Mutating a nanobody against a DUF503 domain-containing protein

The starting design is a 114-residue nanobody (VHH) that the modelling cannot place with any certainty on its target, a DUF503 domain-containing protein from a Gammaproteobacteria bacterium. All structures and binding effects here are computed, not measured.

Target sequence: MHAESLQIDFHLPGCRSLKEKRRRLARLRDKFGRVTNMAVCESGQNDLYDRAQWTFLAIASSEKIVQKTIQEVCEWSAHTLDATIVRVHREHIA

Starting nanobody: QVQLVESGGGLVQAEGSLRLSCLVSGDVSSLDLMGWYRQAPGKQREFVARIILETSEKYADSVRGRFTISKDNSKKTLYLQMGSLQPEDTAVYYCRLADRGDYWGQGTQVTVSS

Modelled complex:
């Protein structure tokens, strides 16, 4: 069993409300919240309108599958969201 | 401590090429978000390129198609392949690592003559 976490910090230029922040980031939860081998949560910076931190946990029987899953989250987020990735931290769990 | 050391800068004629390297040393937890910035005389430092993990690349519009960012995790080295260089690319180029802290190199000078 292999597991890794990915923590992403976002900057949301021009975002001035929690409602707008939630709207810009809704696609993230929609895309990855239904992936059966992944857990997803907002993990910090919740009280700032233009910042967000999200944590993803991937688990699989293969390290290659875990790493591919983590890379997909990062790639999709970097190209799709109306937000800028400003920090990434990947950690080996198992 | 974490250190970033850039190399590969120099004087090159317009339309020429250079490859910059940035060696990361010290106790780092990850190389997952790295990039290049540059500062021309009399201007503010500007974004050039960044790479997230091994696959997600982004470029400033002014360098897209001419520059390629890449990374070799086994050598702890970030690269910037610069092609079709123009005098406007003249600047000090800085390497950046965003890990648990924000780390910068001291820079390497790139001068493009016409």

Numbering runs sequentially along each chain and follows no antibody scheme. Every mutation is in the binder, and each step is compared with the template, meaning the best design so far.

Step 1 is p.Leu53Ala in CDR2, where the leucine has no assignable partners because the pose is unsettled. When it is introduced into the template, predicted binding is weakened. The variant is also unplaced, so a cost from losing hydrophobic surface is only a guess.

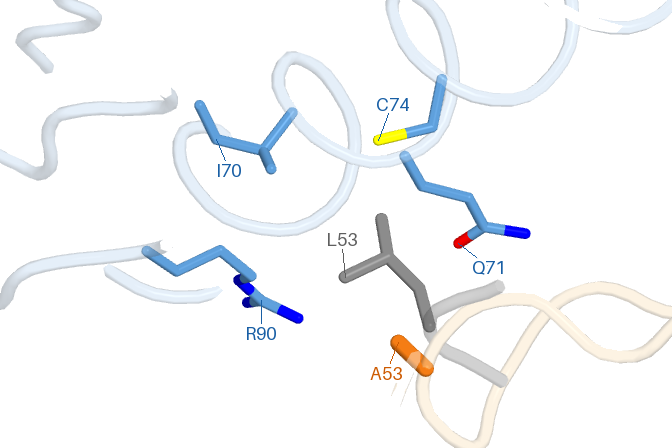
Close-up of p.Leu53Ala, with the old side chain gray, the new one orange, and target Ile70, Gln71, Cys74 and Arg90 blue. Each close-up shows one of several predicted models, with close polar atoms joined by dashes; some don't hold up in repeat predictions, and the text doesn't count them.

Step 2, p.Ala98Trp, puts a large aromatic ring in place of a CDR3 methyl group whose contacts are unknown. The model says it weakens the interface. No dependable pose emerges to show whether the added bulk is responsible.

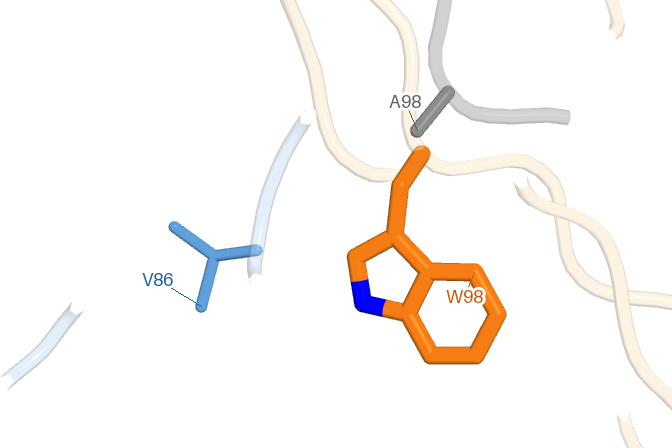
The p.Ala98Trp site beside target Val86.

Step 3, p.Leu53Arg, trades the unplaced CDR2 leucine for a long, positively charged side chain. For this variant, modelled binding probably deteriorates. Its position remains uncertain, and I cannot tie the loss to any particular charge on the target.

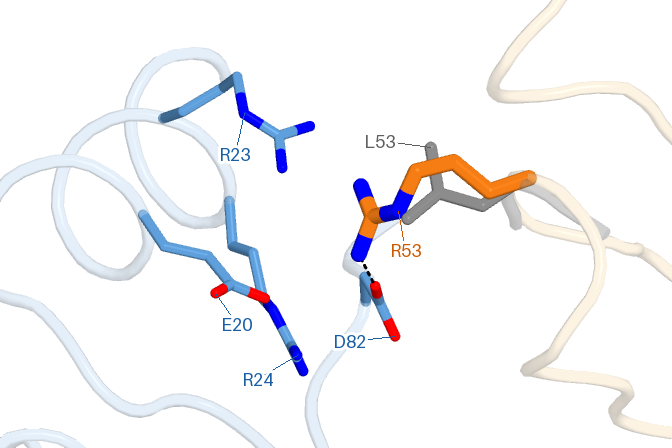
The p.Leu53Arg site, with the old binder laid onto the new pose and target Glu20, Arg23, Arg24 and Asp82 drawn.

Step 4, p.Leu53Val, keeps that position hydrophobic but shortens it and moves the branch toward the backbone. In simulations of the complex, the variant is predicted to bind less favorably than the template. There are still no reliable contacts, though the result suggests that hydrophobicity alone is insufficient.

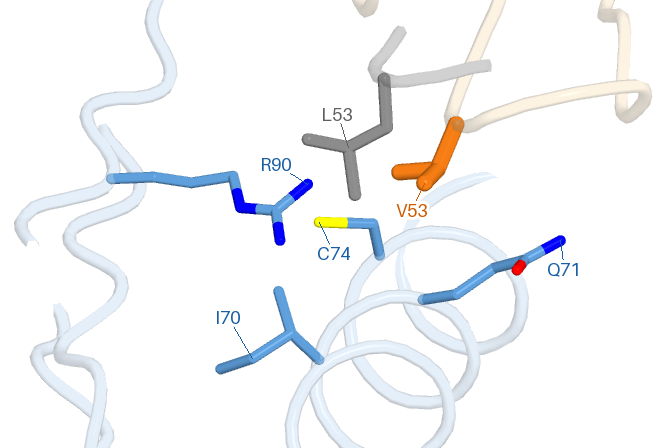
The p.Leu53Val site with target Ile70, Gln71, Cys74 and Arg90.

Step 5, p.Leu53Thr, replaces the same leucine with a valine-shaped residue bearing a hydroxyl. Swapped into the template, it impairs predicted binding. The pose stays unresolved, but with alanine, arginine, valine and threonine all falling short, I infer that leucine's combination of reach and nonpolar character matters.

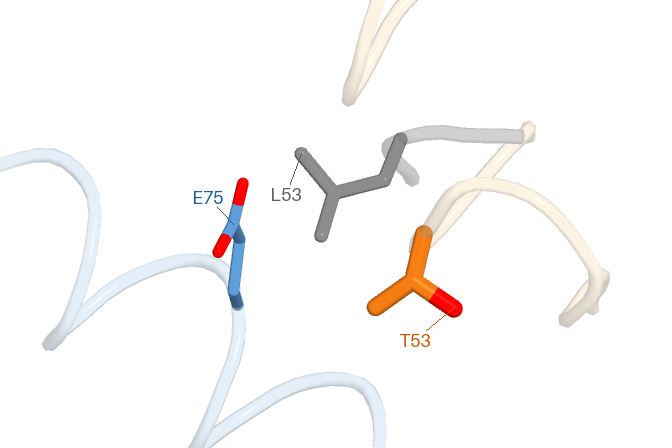
The p.Leu53Thr site near target Glu75, with the old binder laid onto the new pose.

Step 6, p.Ser29Asn, exchanges a CDR1 hydroxyl with no established partner for a larger amide. The modelled interface afterward is plausibly about as stable as before. The variant has no clear placement either, and the starting design remains the template.

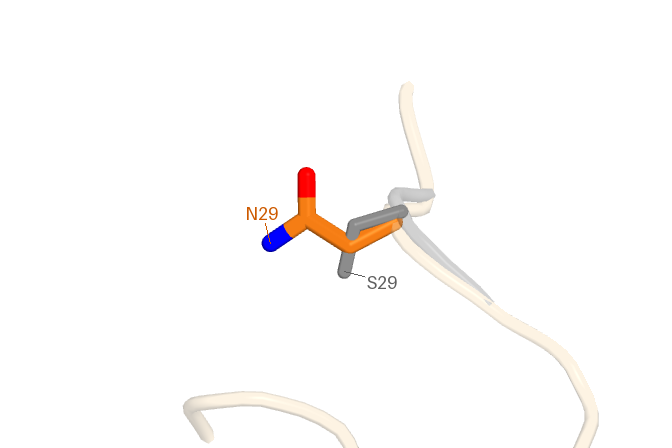
The p.Ser29Asn site, with the old binder laid onto the new pose and no target residue close enough to draw.

Step 7, p.Asp32Asn, removes a negative charge from CDR1 while nearly preserving the shape of the aspartate, whose contacts are undefined. When it is introduced, predicted binding is improved, and this variant becomes the template. There is now a credible pose, with Asn32 resting against target Val88 in a strand. A neutral amide is cheaper to shield from water than a carboxylate, which may explain the preference beside a nonpolar residue.

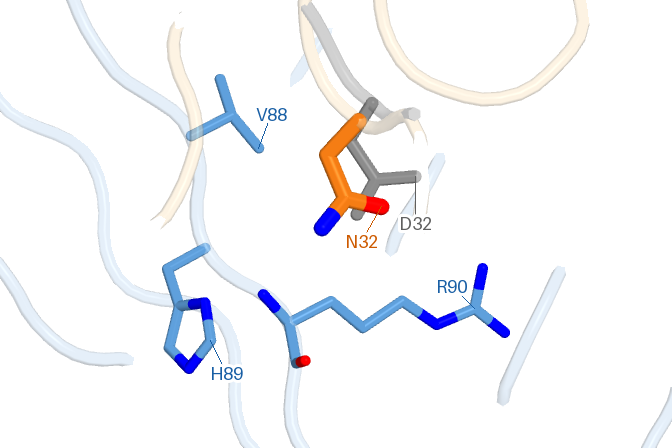
The p.Asp32Asn site with target Val88, His89 and Arg90.

Step 8 is p.Asp99Pro in CDR3. The aspartate makes a backbone hydrogen bond to target Arg87 and also hydrogen bonds to target His89. The model says the mutation greatly weakens the interface. The binder loses its defined placement. Proline has neither a backbone NH nor a polar side chain, and it restricts the loop's shape, so it probably cannot support this bonding arrangement.

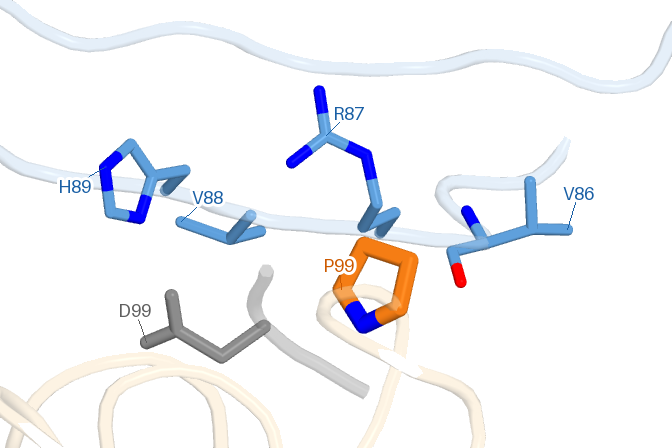
The p.Asp99Pro variant laid onto the earlier pose, with target Val86, Arg87, Val88 and His89.

Step 9, p.Asp99Glu, lengthens that same partner of target Arg87 and His89 by a methylene while retaining its charge. For this variant, computed binding probably deteriorates. It yields no trustworthy pose, which suggests that the position of the carboxylate matters as well as its charge.

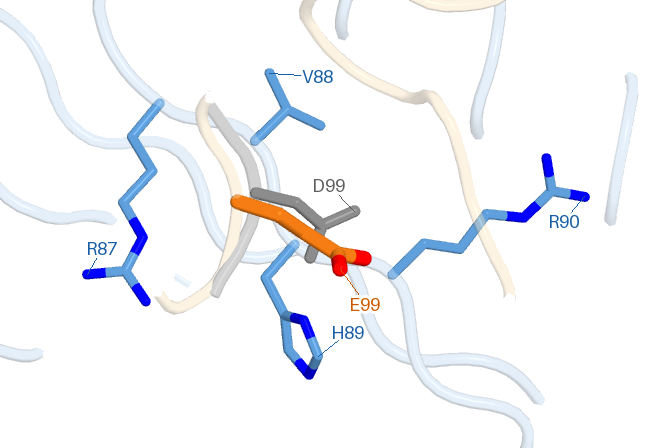
The p.Asp99Glu site with target Arg87, Val88, His89 and Arg90.

Step 10, p.Asn32His, puts an imidazole ring where the amide lies against target Val88. In simulations, the variant is predicted to bind far less favorably than the template. Its placement becomes uncertain. Taken with the aspartate result, this may mean the site prefers something both neutral and compact.

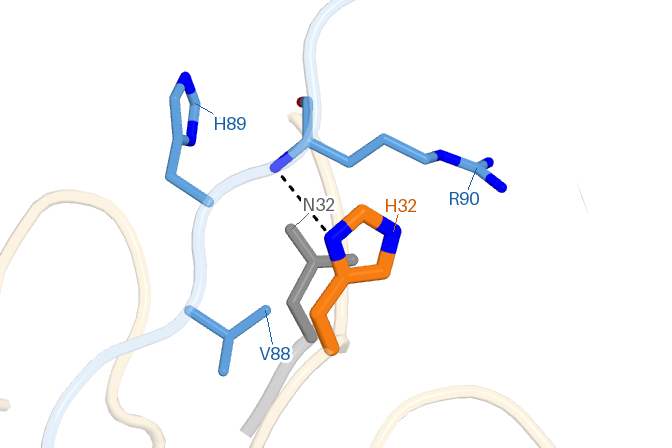
The p.Asn32His site alongside target Val88, His89 and Arg90.

Step 11 is p.Ser56Val in CDR2, where the serine hydrogen bonds to Glu75 on a target helix. Swapped into the template, it boosts predicted binding by a large margin and is carried forward with Asn32. Val56 gives up the hydrogen bond and packs against Glu75 instead. Elsewhere, binder Asn32 gains contact with target Arg90, binder Lys58 hydrogen bonds to the backbone of target Ala78, and binder Ala98 meets target Arg87.

Glutamate has a nonpolar stem beneath its charged tip, and covering that may be worth more than a hydrogen bond that water can readily replace. The gains across the CDRs also suggest that the whole binder seats better.

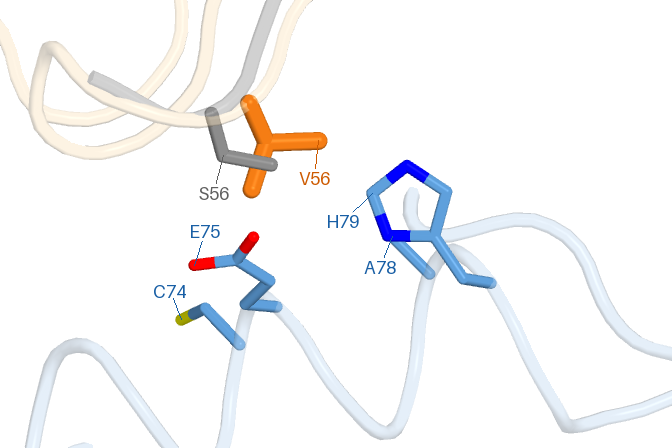
The p.Ser56Val site with target Cys74, Glu75, Ala78 and His79.

Step 12 is p.Ile52Asn. This CDR2 isoleucine touches both Cys74 on the target helix and Ile85 on the target strand. The modelled interface after the mutation is plausibly much less stable. No reliable pose survives, perhaps because an amide in this hydrophobic patch would shed water without finding replacement hydrogen bonds.

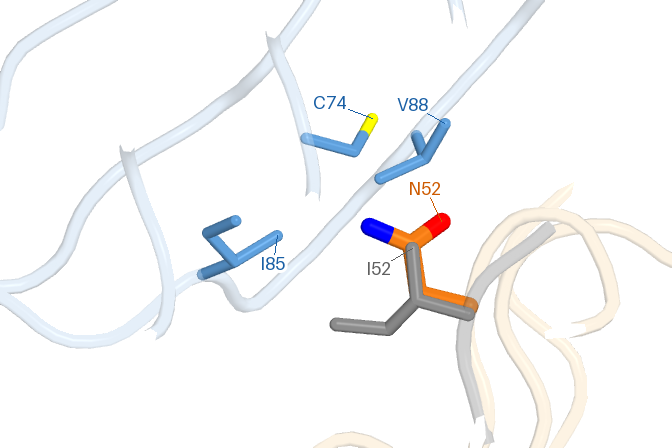
The p.Ile52Asn variant laid onto the earlier pose, with target Cys74, Ile85 and Val88.

Step 13, p.Val56Tyr, enlarges the residue that leans on target Glu75. When it is introduced, predicted binding is weakened. Tyr56 reaches target Ala78 and His79 as well as Glu75, but binder Lys58 loses its bond to the Ala78 backbone, and binder Arg100 loses its salt bridge with target Glu91. The ring may gain its local contacts by nudging the rest of the binder out of position. Valine seems to offer more packing than serine without that cost.

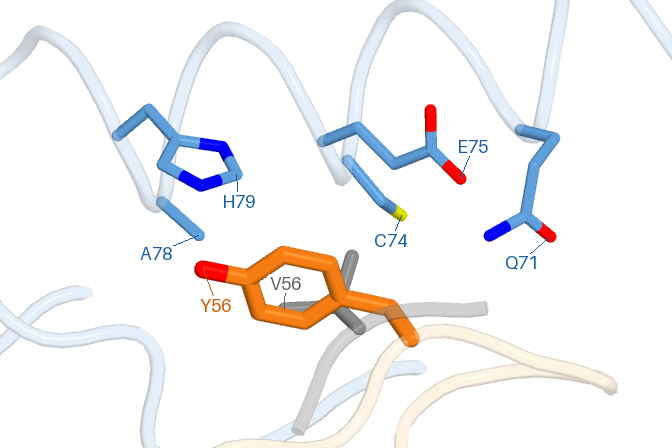
The p.Val56Tyr site with target Gln71, Cys74, Glu75, Ala78 and His79.

Step 14 applies p.Asp99Pro to the template that now contains Val56, where the aspartate still bonds to target Arg87 and His89. The model says it severely weakens the interface. The pose is lost again, so better packing in CDR2 apparently cannot compensate for disrupting this part of CDR3.

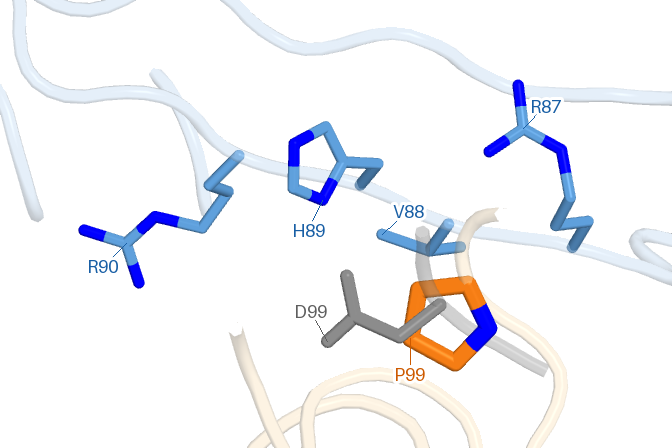
The p.Asp99Pro variant laid onto the earlier pose, with target Arg87, Val88, His89 and Arg90.

Step 15, p.Lys58Gln, changes the CDR2 lysine that hydrogen bonds to the backbone of target Ala78. For this variant, modelled binding probably improves, and Gln58 joins Asn32 and Val56 in the template. Glutamine bonds to the same backbone, so the contacts alone do not explain the gain. One possibility is that a neutral donor does the job with a smaller penalty for leaving water.

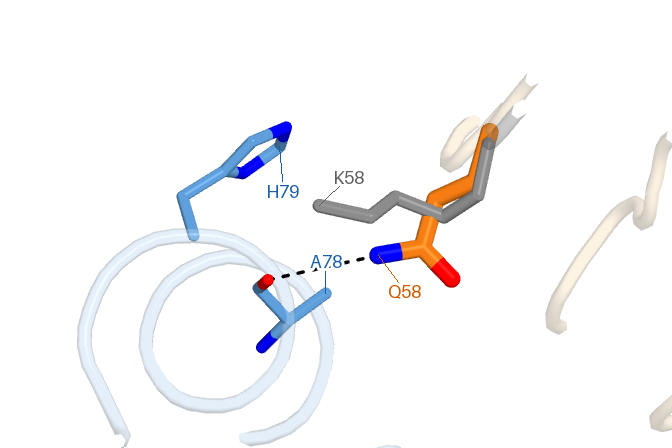
The p.Lys58Gln site next to target Ala78 and His79.

Step 16, p.Asp99Tyr, substitutes an aromatic residue for the aspartate bonded to target Arg87 and His89. From the simulations, the variant is expected to bind far less favorably than the template. Tyr99 only grazes Arg87. Binder Ala98 loses both its packing against Arg87 and its backbone pairing with target Val88, and binder Leu33 also comes away from Val88. Binder Leu53 picks up target Leu6 and Val88. I read this as a shifted binder whose new CDR2 contacts cannot make up for CDR3 lifting off the strand.

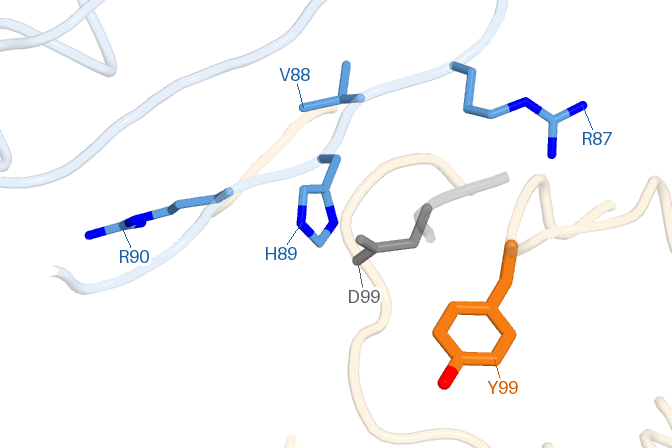
The p.Asp99Tyr site with target Arg87, Val88, His89 and Arg90.

Step 17, p.Glu57Ile, replaces a CDR2 glutamate that has no lasting contact with the target. Swapped into the template, it leaves predicted binding about the same and is not kept. Ile57 finds no regular partner either, which probably accounts for the tolerance. Binder Gln58 does lose its bond to the target Ala78 backbone, and the contacts do not show why that carries no clear cost.

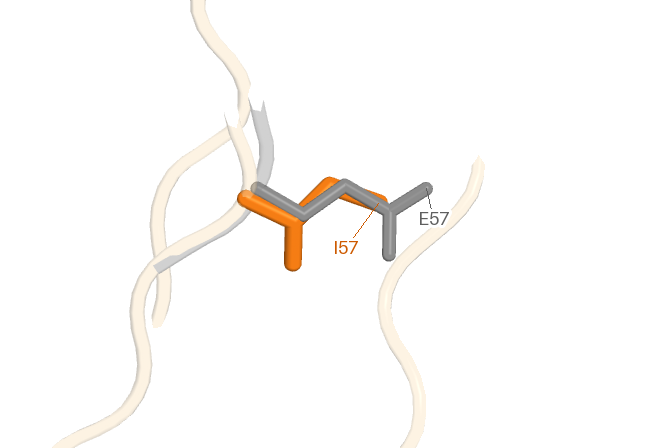
The p.Glu57Ile site, with no target residue near enough to draw.

Step 18 is p.Leu33Arg in CDR1, where the leucine lies across target Ile85, Val86, Arg87 and Val88. The computed interface afterward is plausibly far less stable. The binder can no longer be placed reliably. Arginine would bring a long, charged group onto a largely hydrophobic stretch and close to the positive Arg87, so both charge burial and repulsion are reasonable suspects.

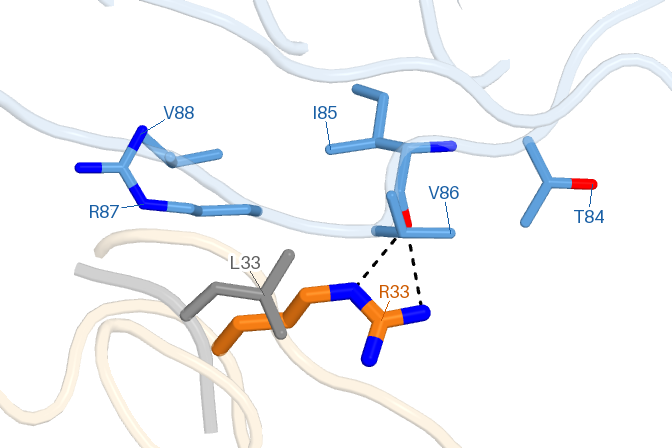
The p.Leu33Arg site with target Thr84, Ile85, Val86, Arg87 and Val88.

Step 19 applies p.Asp99Glu to the current template, again extending the residue bonded to target Arg87 and His89. When it is introduced, predicted binding is sharply weakened. This time the pose is interpretable: Glu99 keeps those hydrogen bonds and adds packing against His89, but neighboring binder Arg100 loses its salt bridge with target Glu91. The extra length may distort the loop, although that lost contact need not explain the whole drop. Alongside proline and tyrosine, this points to a position closely fitted to aspartate.

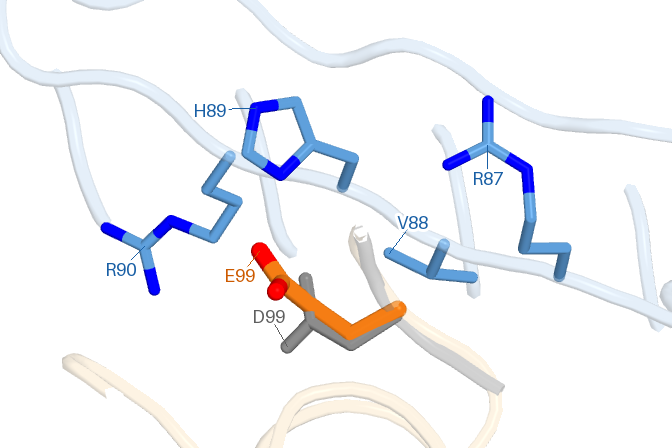
The p.Asp99Glu site beside target Arg87, Val88, His89 and Arg90.

The best design overall carries p.Asp32Asn, p.Ser56Val and p.Lys58Gln. It is predicted to bind far better than the start, and its interface is modelled with confidence.

Final nanobody: QVQLVESGGGLVQAEGSLRLSCLVSGDVSSLNLMGWYRQAPGKQREFVARIILETVEQYADSVRGRFTISKDNSKKTLYLQMGSLQPEDTAVYYCRLADRGDYWGQGTQVTVSS

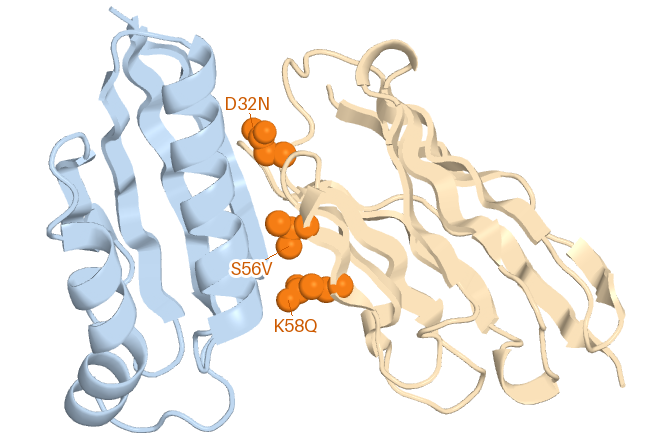
The whole final complex, with the target pale blue, the binder pale orange, and the changed side chains Asn32, Val56 and Gln58 as orange spheres.

For this target, the predictions favor a binder that engages the strand from Ile85 to Glu91 together with the helix from Ile70 to His79. Along the strand, CDR3 supplies closely spaced polar contacts. A small Ala98 pairs its backbone with that of target Val88, a short acidic Asp99 bonds to target Arg87 and His89, and Arg100 packs and hydrogen bonds with target His89 while forming a salt bridge with target Glu91. CDR1 adds a hydrophobic Leu33 across the strand and a compact, neutral Asn32 against target Val88 and Arg90.

On the helix, the predictions favor moderately sized aliphatic residues in CDR2: Ile52 spanning target Cys74 and Ile85, Leu53 against target Ile70, Gln71, Cys74 and Arg90, and Val56 on target Glu75. Neutral Gln58 is preferred to lysine at the target Ala78 backbone, while binder positions 29 and 57 each tolerate the one substitution tried.

The predictions argue against polar or charged replacements at binder positions 33, 52 and 53, shortening Leu53, and placing rings at 32, 56 or 98, though the evidence at 53 and 98 comes from designs with uncertain poses. They also disfavor every replacement tried for Asp99, even the seemingly conservative glutamate.